# Fitting a minibinder to the strands of a Clostridium septicum DUF2634 protein

The starting design was an 84-residue minibinder that laid its first strand between two strands of the target, a DUF2634 domain-containing protein from Clostridium septicum. All structures and binding outcomes here came from computational prediction, not from measurement.

Target sequence: MKINDGFILLSKDKELLNGGNVEFSGDSIPNINYYSKSIFIDKHGERDTILLNSISHEGDYKVDSLRDELLANKTIGTISSETLFSNTDIDSIKDNLYFCFEYKTTNNEKKEIVVKLDVNEVNLNSVNLVSN

Starting binder: GLSDLLDDILLPLDGNDGDLLSISFEFEESDDDVVLYINYKSPNPENEESDKRLVRSIAKVLKEILSDRVKEIYGRKKFRVKIQ

Predicted structure:
């Protein structure tokens, strides 16, 4: 499982999370009838979910499994609002940001994979200015 | 001035073991244009394509967010974003 292409932008009037992409090996994914991709902040053992993208196969589908859809759809998603992170300070975001992949097998086995996301900080107000 | 354009914090994410992407920004103002240059260095060759996609996604979002600010500060100058 590889997770890349994600970023957070913190602006005066807008907070944005682009979750980026998650890639799975075809050999590592069983037949599934539910999955979710989420990003959360761990606040002292409590998960504050910022982004959630889930799919369920509840018997209305012709397909027995969501496996092929999961392998084809790499996106985690994007979300923005004025207060997306609810005034959580940057150090708390940097130290406590996680990706969660949850799935249920067609045999009703529920599995969860949690990966800590490493966060870089680039302050855009320190940009080099060139005037010609 | 130009310092008012970027009062933002960018937080690139990495869910993999490895060296982190290096990224920096430059603004250039001329008579007709304001250009944001996005410079990046991908430390791991196996991550070059993903790092390039990330920088392109950042550029798209910055262009959308900054377009209104550039118009407010610089009027009718063209705003462009270039990745290097």

Binder residues 9 to 14 made backbone hydrogen bonds alternately to the target's Gly6 to Leu10 and Asp118 to Val122 segments. The binder's second strand ran along the target's C-terminal stretch, and its second helix covered target Phe7 and Leu9.

## The paired strands

The first candidate, G15K with E26A, was predicted to strengthen binding. Binder Lys15 only grazed target Asp5, while Ala26 rested against target Leu129, replacing a glutamate that had made little contact. The pose also shifted, changing the register, or which residues pair across the strands: binder Leu10 now bonded to target Ile8 instead of Val122. Neither replacement could be credited alone, and both passed into the running best.

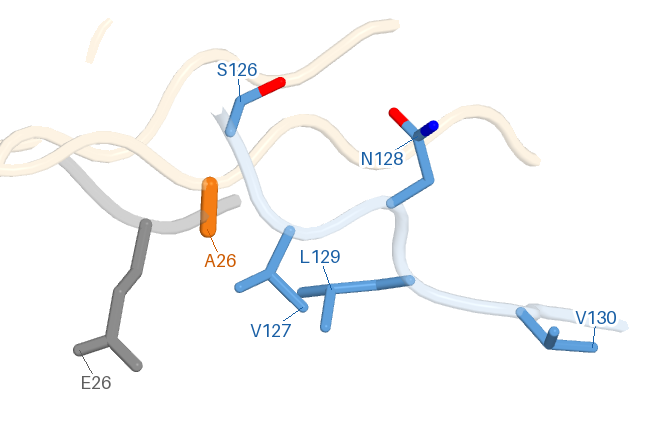
E26A beside target Ser126 to Val130, with the old side chain gray, the new one orange and target residues blue. Here and below, any dashes link polar atoms that lie close in one sampled model; only those that persist from model to model count as bonds in the text.

Combining L2I, I9L, E29A and L66A made predicted affinity fall sharply. Binder Ile9 had bonded to the backbone of target Val122 and packed against target Leu9, Val122 and Leu124, whereas leucine kept only glancing contacts. Beta-branched isoleucine favors an extended backbone, which may have mattered, although the other replacements could have contributed.

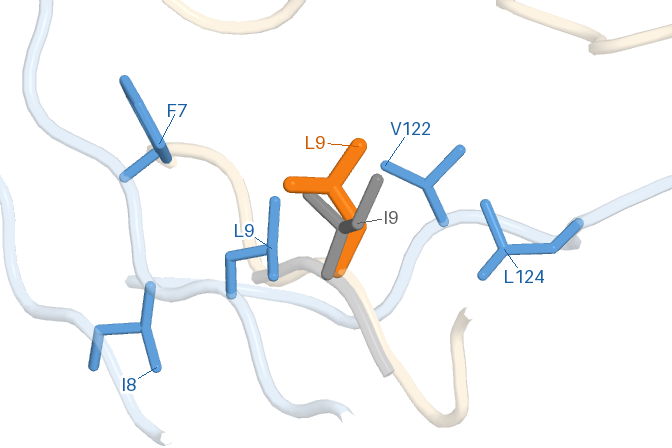
I9L near target Leu9, Val122 and Leu124.

P12K with S30T ranked far lower than the running best. Unlike proline, lysine can donate a backbone hydrogen bond, and binder Lys12 paired with target Asn120. Position 30 stayed peripheral. The pose moved back toward the starting register and the binder's first helix lost contacts, which may have outweighed the new pairing.

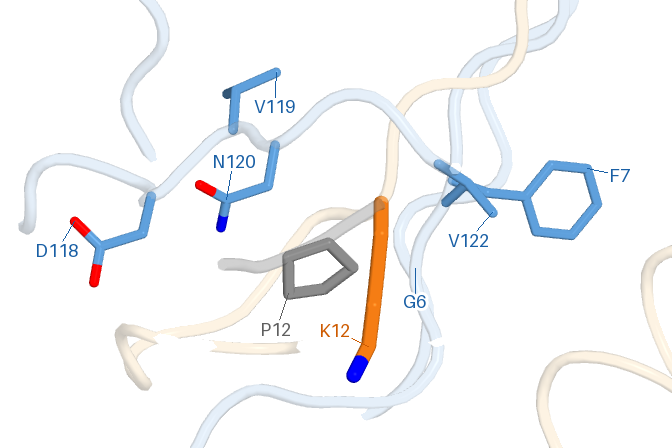
P12K near target Asp118, Val119 and Asn120.

L10R and L20F together were predicted to destabilize the complex greatly. Binder Leu10 had packed against target Ile8 and Val119, while Leu20 had no lasting contact. The candidate could not be placed reliably, so it is only an inference that arginine suited those nonpolar neighbors poorly in this register.

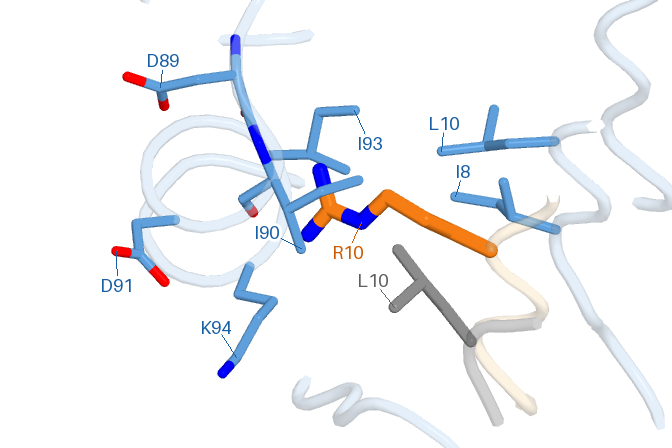
L10R overlaid on the earlier pose, near target Ile8, Ile90 and Asp91.

A candidate carrying L5Y, F25L, A26L and I58P was predicted to bind far more weakly, and no dependable pose emerged. Binder Phe25, Ala26 and Ile58 had touched target Leu124, Leu129 and Phe7, respectively. Proline within the second helix was a natural suspect because it interrupts helical hydrogen bonding, but it was not tested alone.

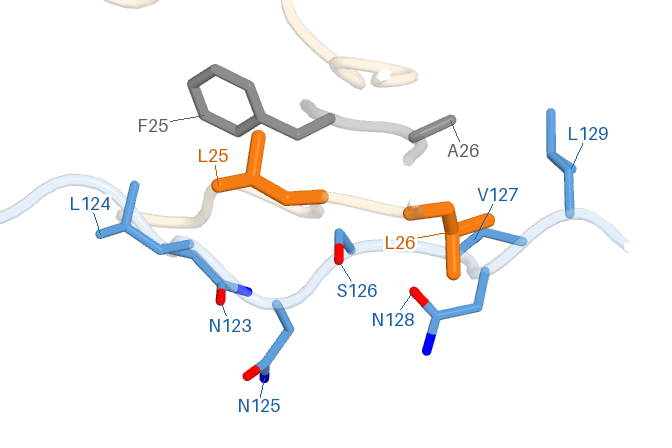
F25L and A26L overlaid on the earlier pose, along target Asn123 to Leu129.

The set D7E, L10K, P12L and R69E ranked much lower and left the binding geometry uncertain. Binder Asp7 had formed a salt bridge with target Lys12, while Pro12 and Arg69 had made little contact. Putting a charge in place of binder Leu10 was again a possible cause. The running best still carried only G15K and E26A.

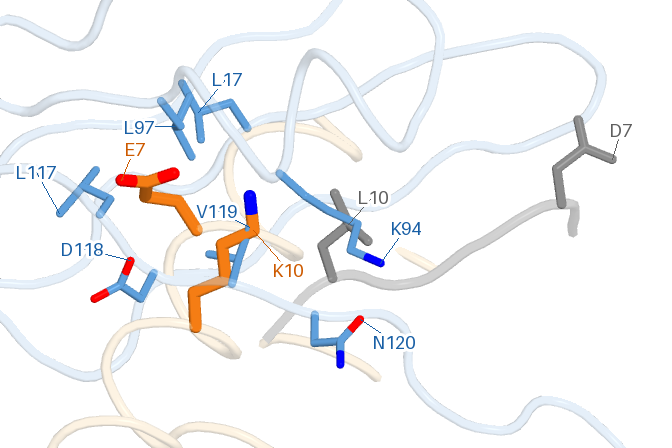
L10K and D7E overlaid on the earlier pose, with target Lys94, Leu97 and Val119.

## The first strand and the target surface around Ile8

Pairing P12K with D14V raised predicted affinity. Binder Pro12 had scarcely reached the target, and Asp14 had no stable partner. In a newly shifted pose, binder Lys12 paired with the backbone of target Ile8, packed against Val119 and formed a salt bridge with Glu121. Binder Val14 paired with target Gly6 and nestled among target Phe7, Ile8, Leu97 and Leu117.

Since P12K had fared badly beside S30T, lysine's value appeared to depend on context. Plausibly, valine anchored a register in which the lysine could reach an acidic partner. This candidate became the running best.

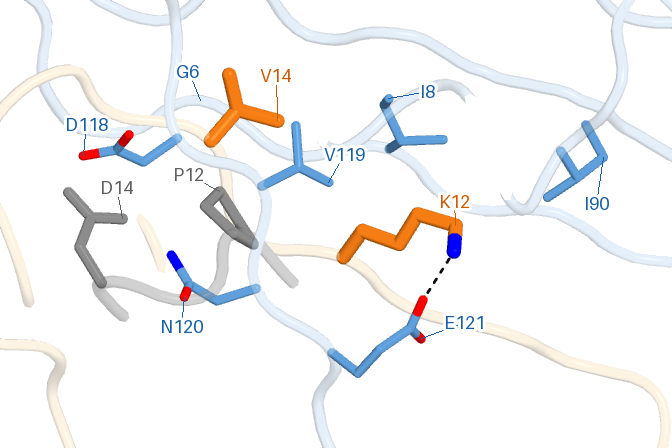
D14V and P12K near target Gly6, Ile8 and Glu121, with the old binder overlaid on the new pose.

I9F with V14S was predicted to weaken binding substantially. Binder Ser14 gave up valine's hydrophobic contacts and bonded to the backbone of target Asp118. Binder position 9 moved from target Leu9 and Leu124 to Leu10 and Ile90. These were the starting pairings again, consistent with serine being too small and polar to hold the register, though phenylalanine might also have driven the shift.

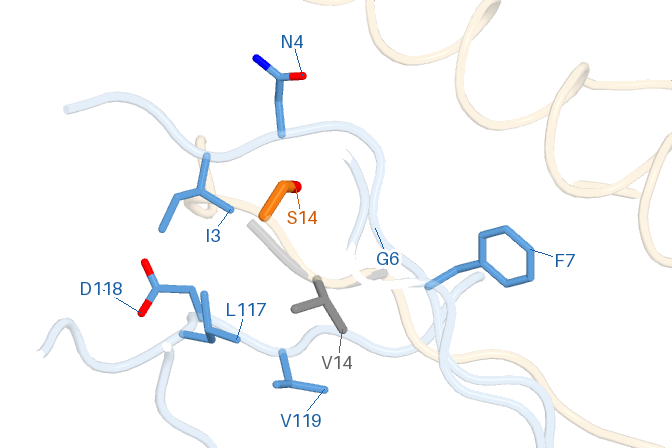
V14S near target Gly6, Phe7, Leu117 and Asp118.

S3R plus L13I left predicted affinity essentially unchanged, and neither was kept. Like leucine, binder Ile13 paired with target Asn120 and leaned on Val122, suggesting that either aliphatic shape fitted. Binder position 3 lost a hydrogen bond to target Asn128 at no evident cost.

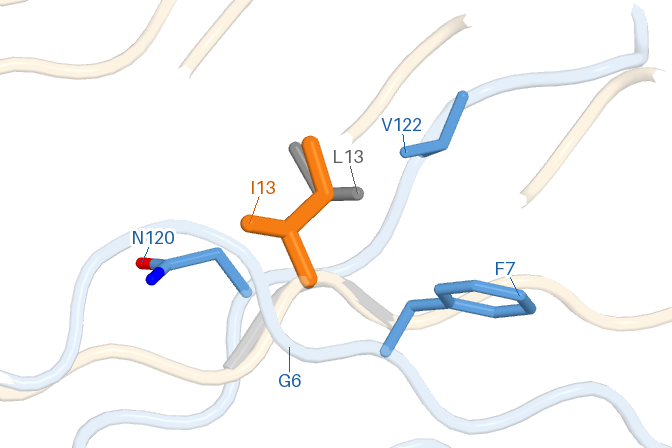
L13I beside target Asn120 and Val122.

## The second strand and the flanking contacts

The candidate with S3E and V35I ranked about level with the running best and was not carried forward. Neither new residue held a contact with the target. The binder's second strand lost backbone bonds to target Val127 and packing against Leu129, so the contacts did not explain the unchanged rank.

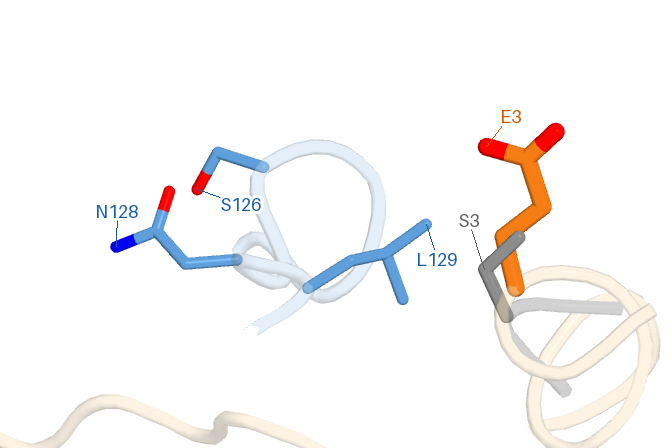
S3E near target Ser126, Asn128 and Leu129.

Together, D8G, F27Y, L62A and E64V were predicted to destabilize the complex. Binder Phe27 had paired with target Val127 and Leu129, but tyrosine only brushed that stretch. Binder Gly8 lost aspartate's hydrogen bond to target Lys12, Ala62 no longer reached target Leu9, and Val64 could not keep the salt bridge to target Lys14. Every replacement removed something, so the decline could not be pinned on one.

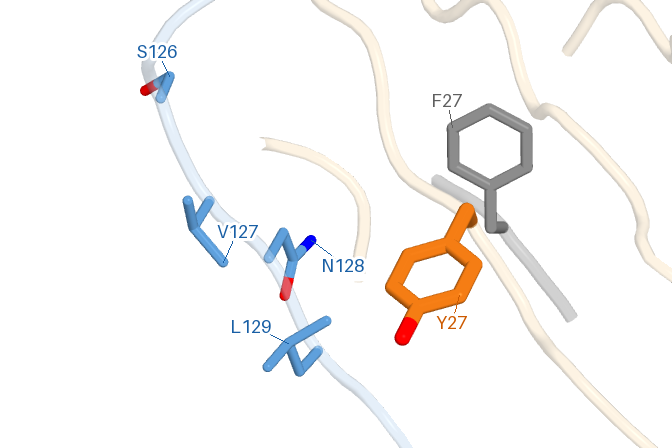
F27Y alongside target Ser126 to Leu129.

With V14T and E29L, predicted binding stayed about the same, and the running best stood. Binder Thr14 retained the pairing with target Gly6 and the packing against Ile8 and Leu97, while hydrogen bonding to the backbone of target Gly6 and Phe7. Threonine shares valine's branched shape, which may explain why it held a place that serine had left. Binder Leu29 gained a backbone bond to target Leu129.

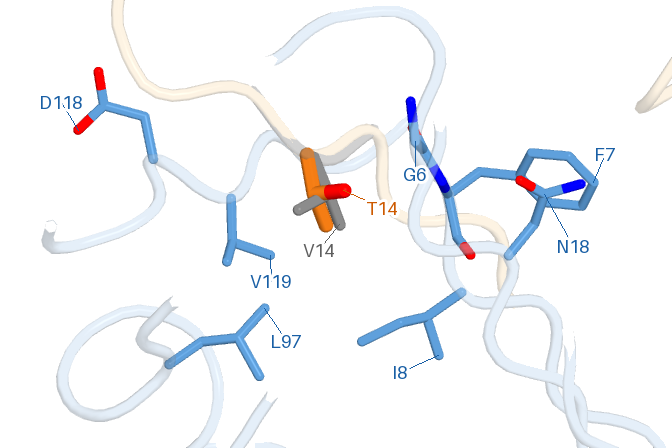
V14T among target Gly6, Phe7, Ile8 and Leu97.

Predicted affinity fell steeply with L6I, K15A, L20I and L62A, and the model found no trustworthy arrangement. Binder Lys15 had paired with target Asp118, Leu20 had touched target Asn120, and Leu62 had covered target Leu9. Both candidates containing L62A ranked lower, which suggested, without isolating it, a role for that leucine.

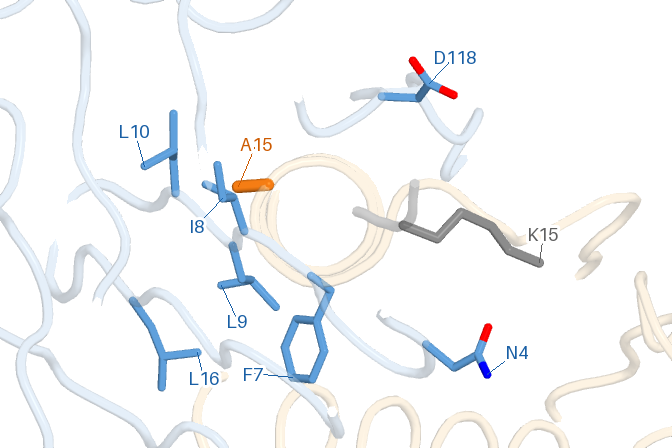
K15A overlaid on the earlier pose, with target Asn4, Phe7 and Asp118.

## The first strand and the target surface around Glu121

K12H, L13V, R53L and I58Y produced a candidate that ranked far lower. Binder His12 and Val13 preserved their backbone pairings, and Tyr58 touched target Leu9 as well as Phe7. However, the salt bridges from binder Lys12 to target Glu121 and from binder Arg53 to target Asp5 disappeared. Losing those charge pairs may have cost more than the added packing returned.

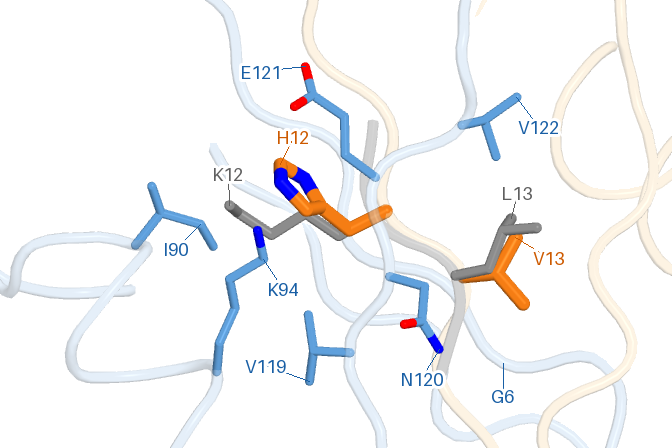
K12H and L13V near target Ile90, Glu121 and Val122.

The candidate bearing L2V, L10R, L20F and V35I was predicted to bind more tightly and became the running best. Binder Arg10 kept leucine's backbone pairing and packing with target Leu10, and added salt bridges to target Asp91 and Glu121. Binder Phe20 spread across target Asp118, Val119 and Asn120, where leucine had touched only Asn120. Binder Val2 and Ile35 made little or no contact.

L10R and L20F had ranked far lower before the register changed. Binder position 10 had then paired with target Ile8, and its move along the strand probably let arginine's charge find partners. The individual contributions were not separated.

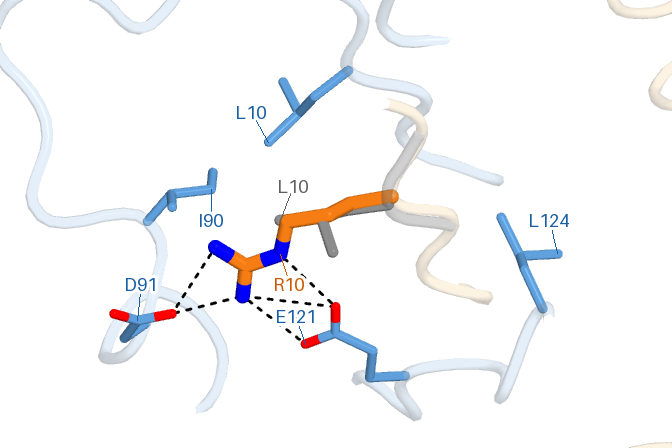
L10R near target Leu10, Asp91 and Glu121.

R10Y, L11I, V14H and F25M made no appreciable difference to predicted affinity and were not kept. Binder Tyr10 lost arginine's salt bridges, while Ile11 and Met25 preserved packing against target Leu124. Binder His14 remained against target Leu97 and Leu117 and added hydrogen bonds to the backbone of target Phe7 and Asn18. Gains may have offset losses, or the bridges may have mattered less than they appeared to.

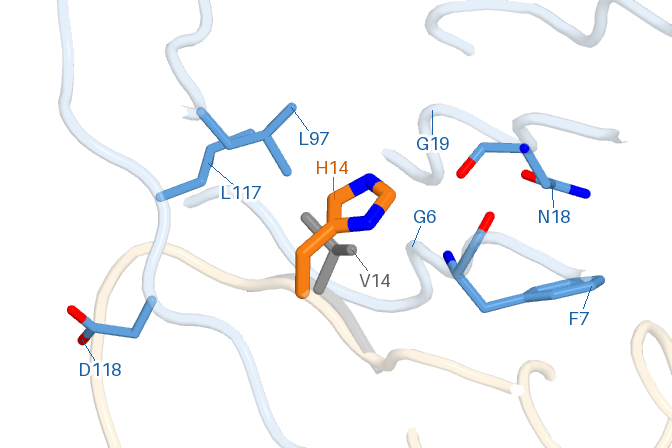
V14H among target Phe7, Asn18, Leu97 and Leu117.

## The interface as a whole

The best design overall carried L2V, L10R, P12K, D14V, G15K, L20F, E26A and V35I. It ranked far higher than the start, and its interface was predicted with confidence.

Final binder: GVSDLLDDIRLKLVKNDGDFLSISFAFEESDDDVILYINYKSPNPENEESDKRLVRSIAKVLKEILSDRVKEIYGRKKFRVKIQ

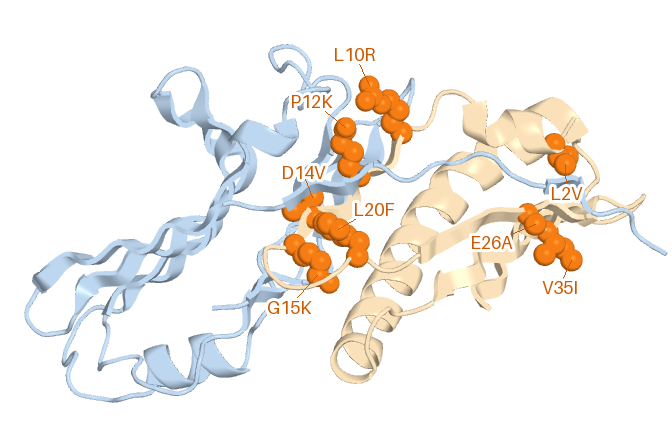
The final complex, with the target pale blue, the binder pale orange and side chains that differ from the start as orange spheres.

The predictions favored a binder strand paired on both edges, with positions 10, 12 and 14 bonded to target Leu10, Ile8 and Gly6, and positions 11, 13 and 15 to target Val122, Asn120 and Asp118. Binder position 14 suited a side chain able to pack against target Leu97, with valine, threonine and histidine all accommodated. Lysine at 12 complemented target Glu121, and arginine at 10 fitted this register, although a candidate with tyrosine there ranked similarly. Positions 11 and 13 accepted leucine or isoleucine.

Around that strand, the favored binder had Phe20 over target Asp118 to Asn120, nonpolar residues at 25 to 27 along the target's C-terminal stretch, and Leu54, Ile58, Val61 and Leu62 over target Phe7 and Leu9, flanked by salt bridges from Arg53 and Glu64.

The predictions disfavored combinations that put serine at binder position 14, replaced Ile9, shortened Leu62, introduced a helical proline or removed the charges at 12 and 53. Above all, they favored matching side chains to the register, since the same replacement could accompany a predicted loss in one alignment and a gain in another.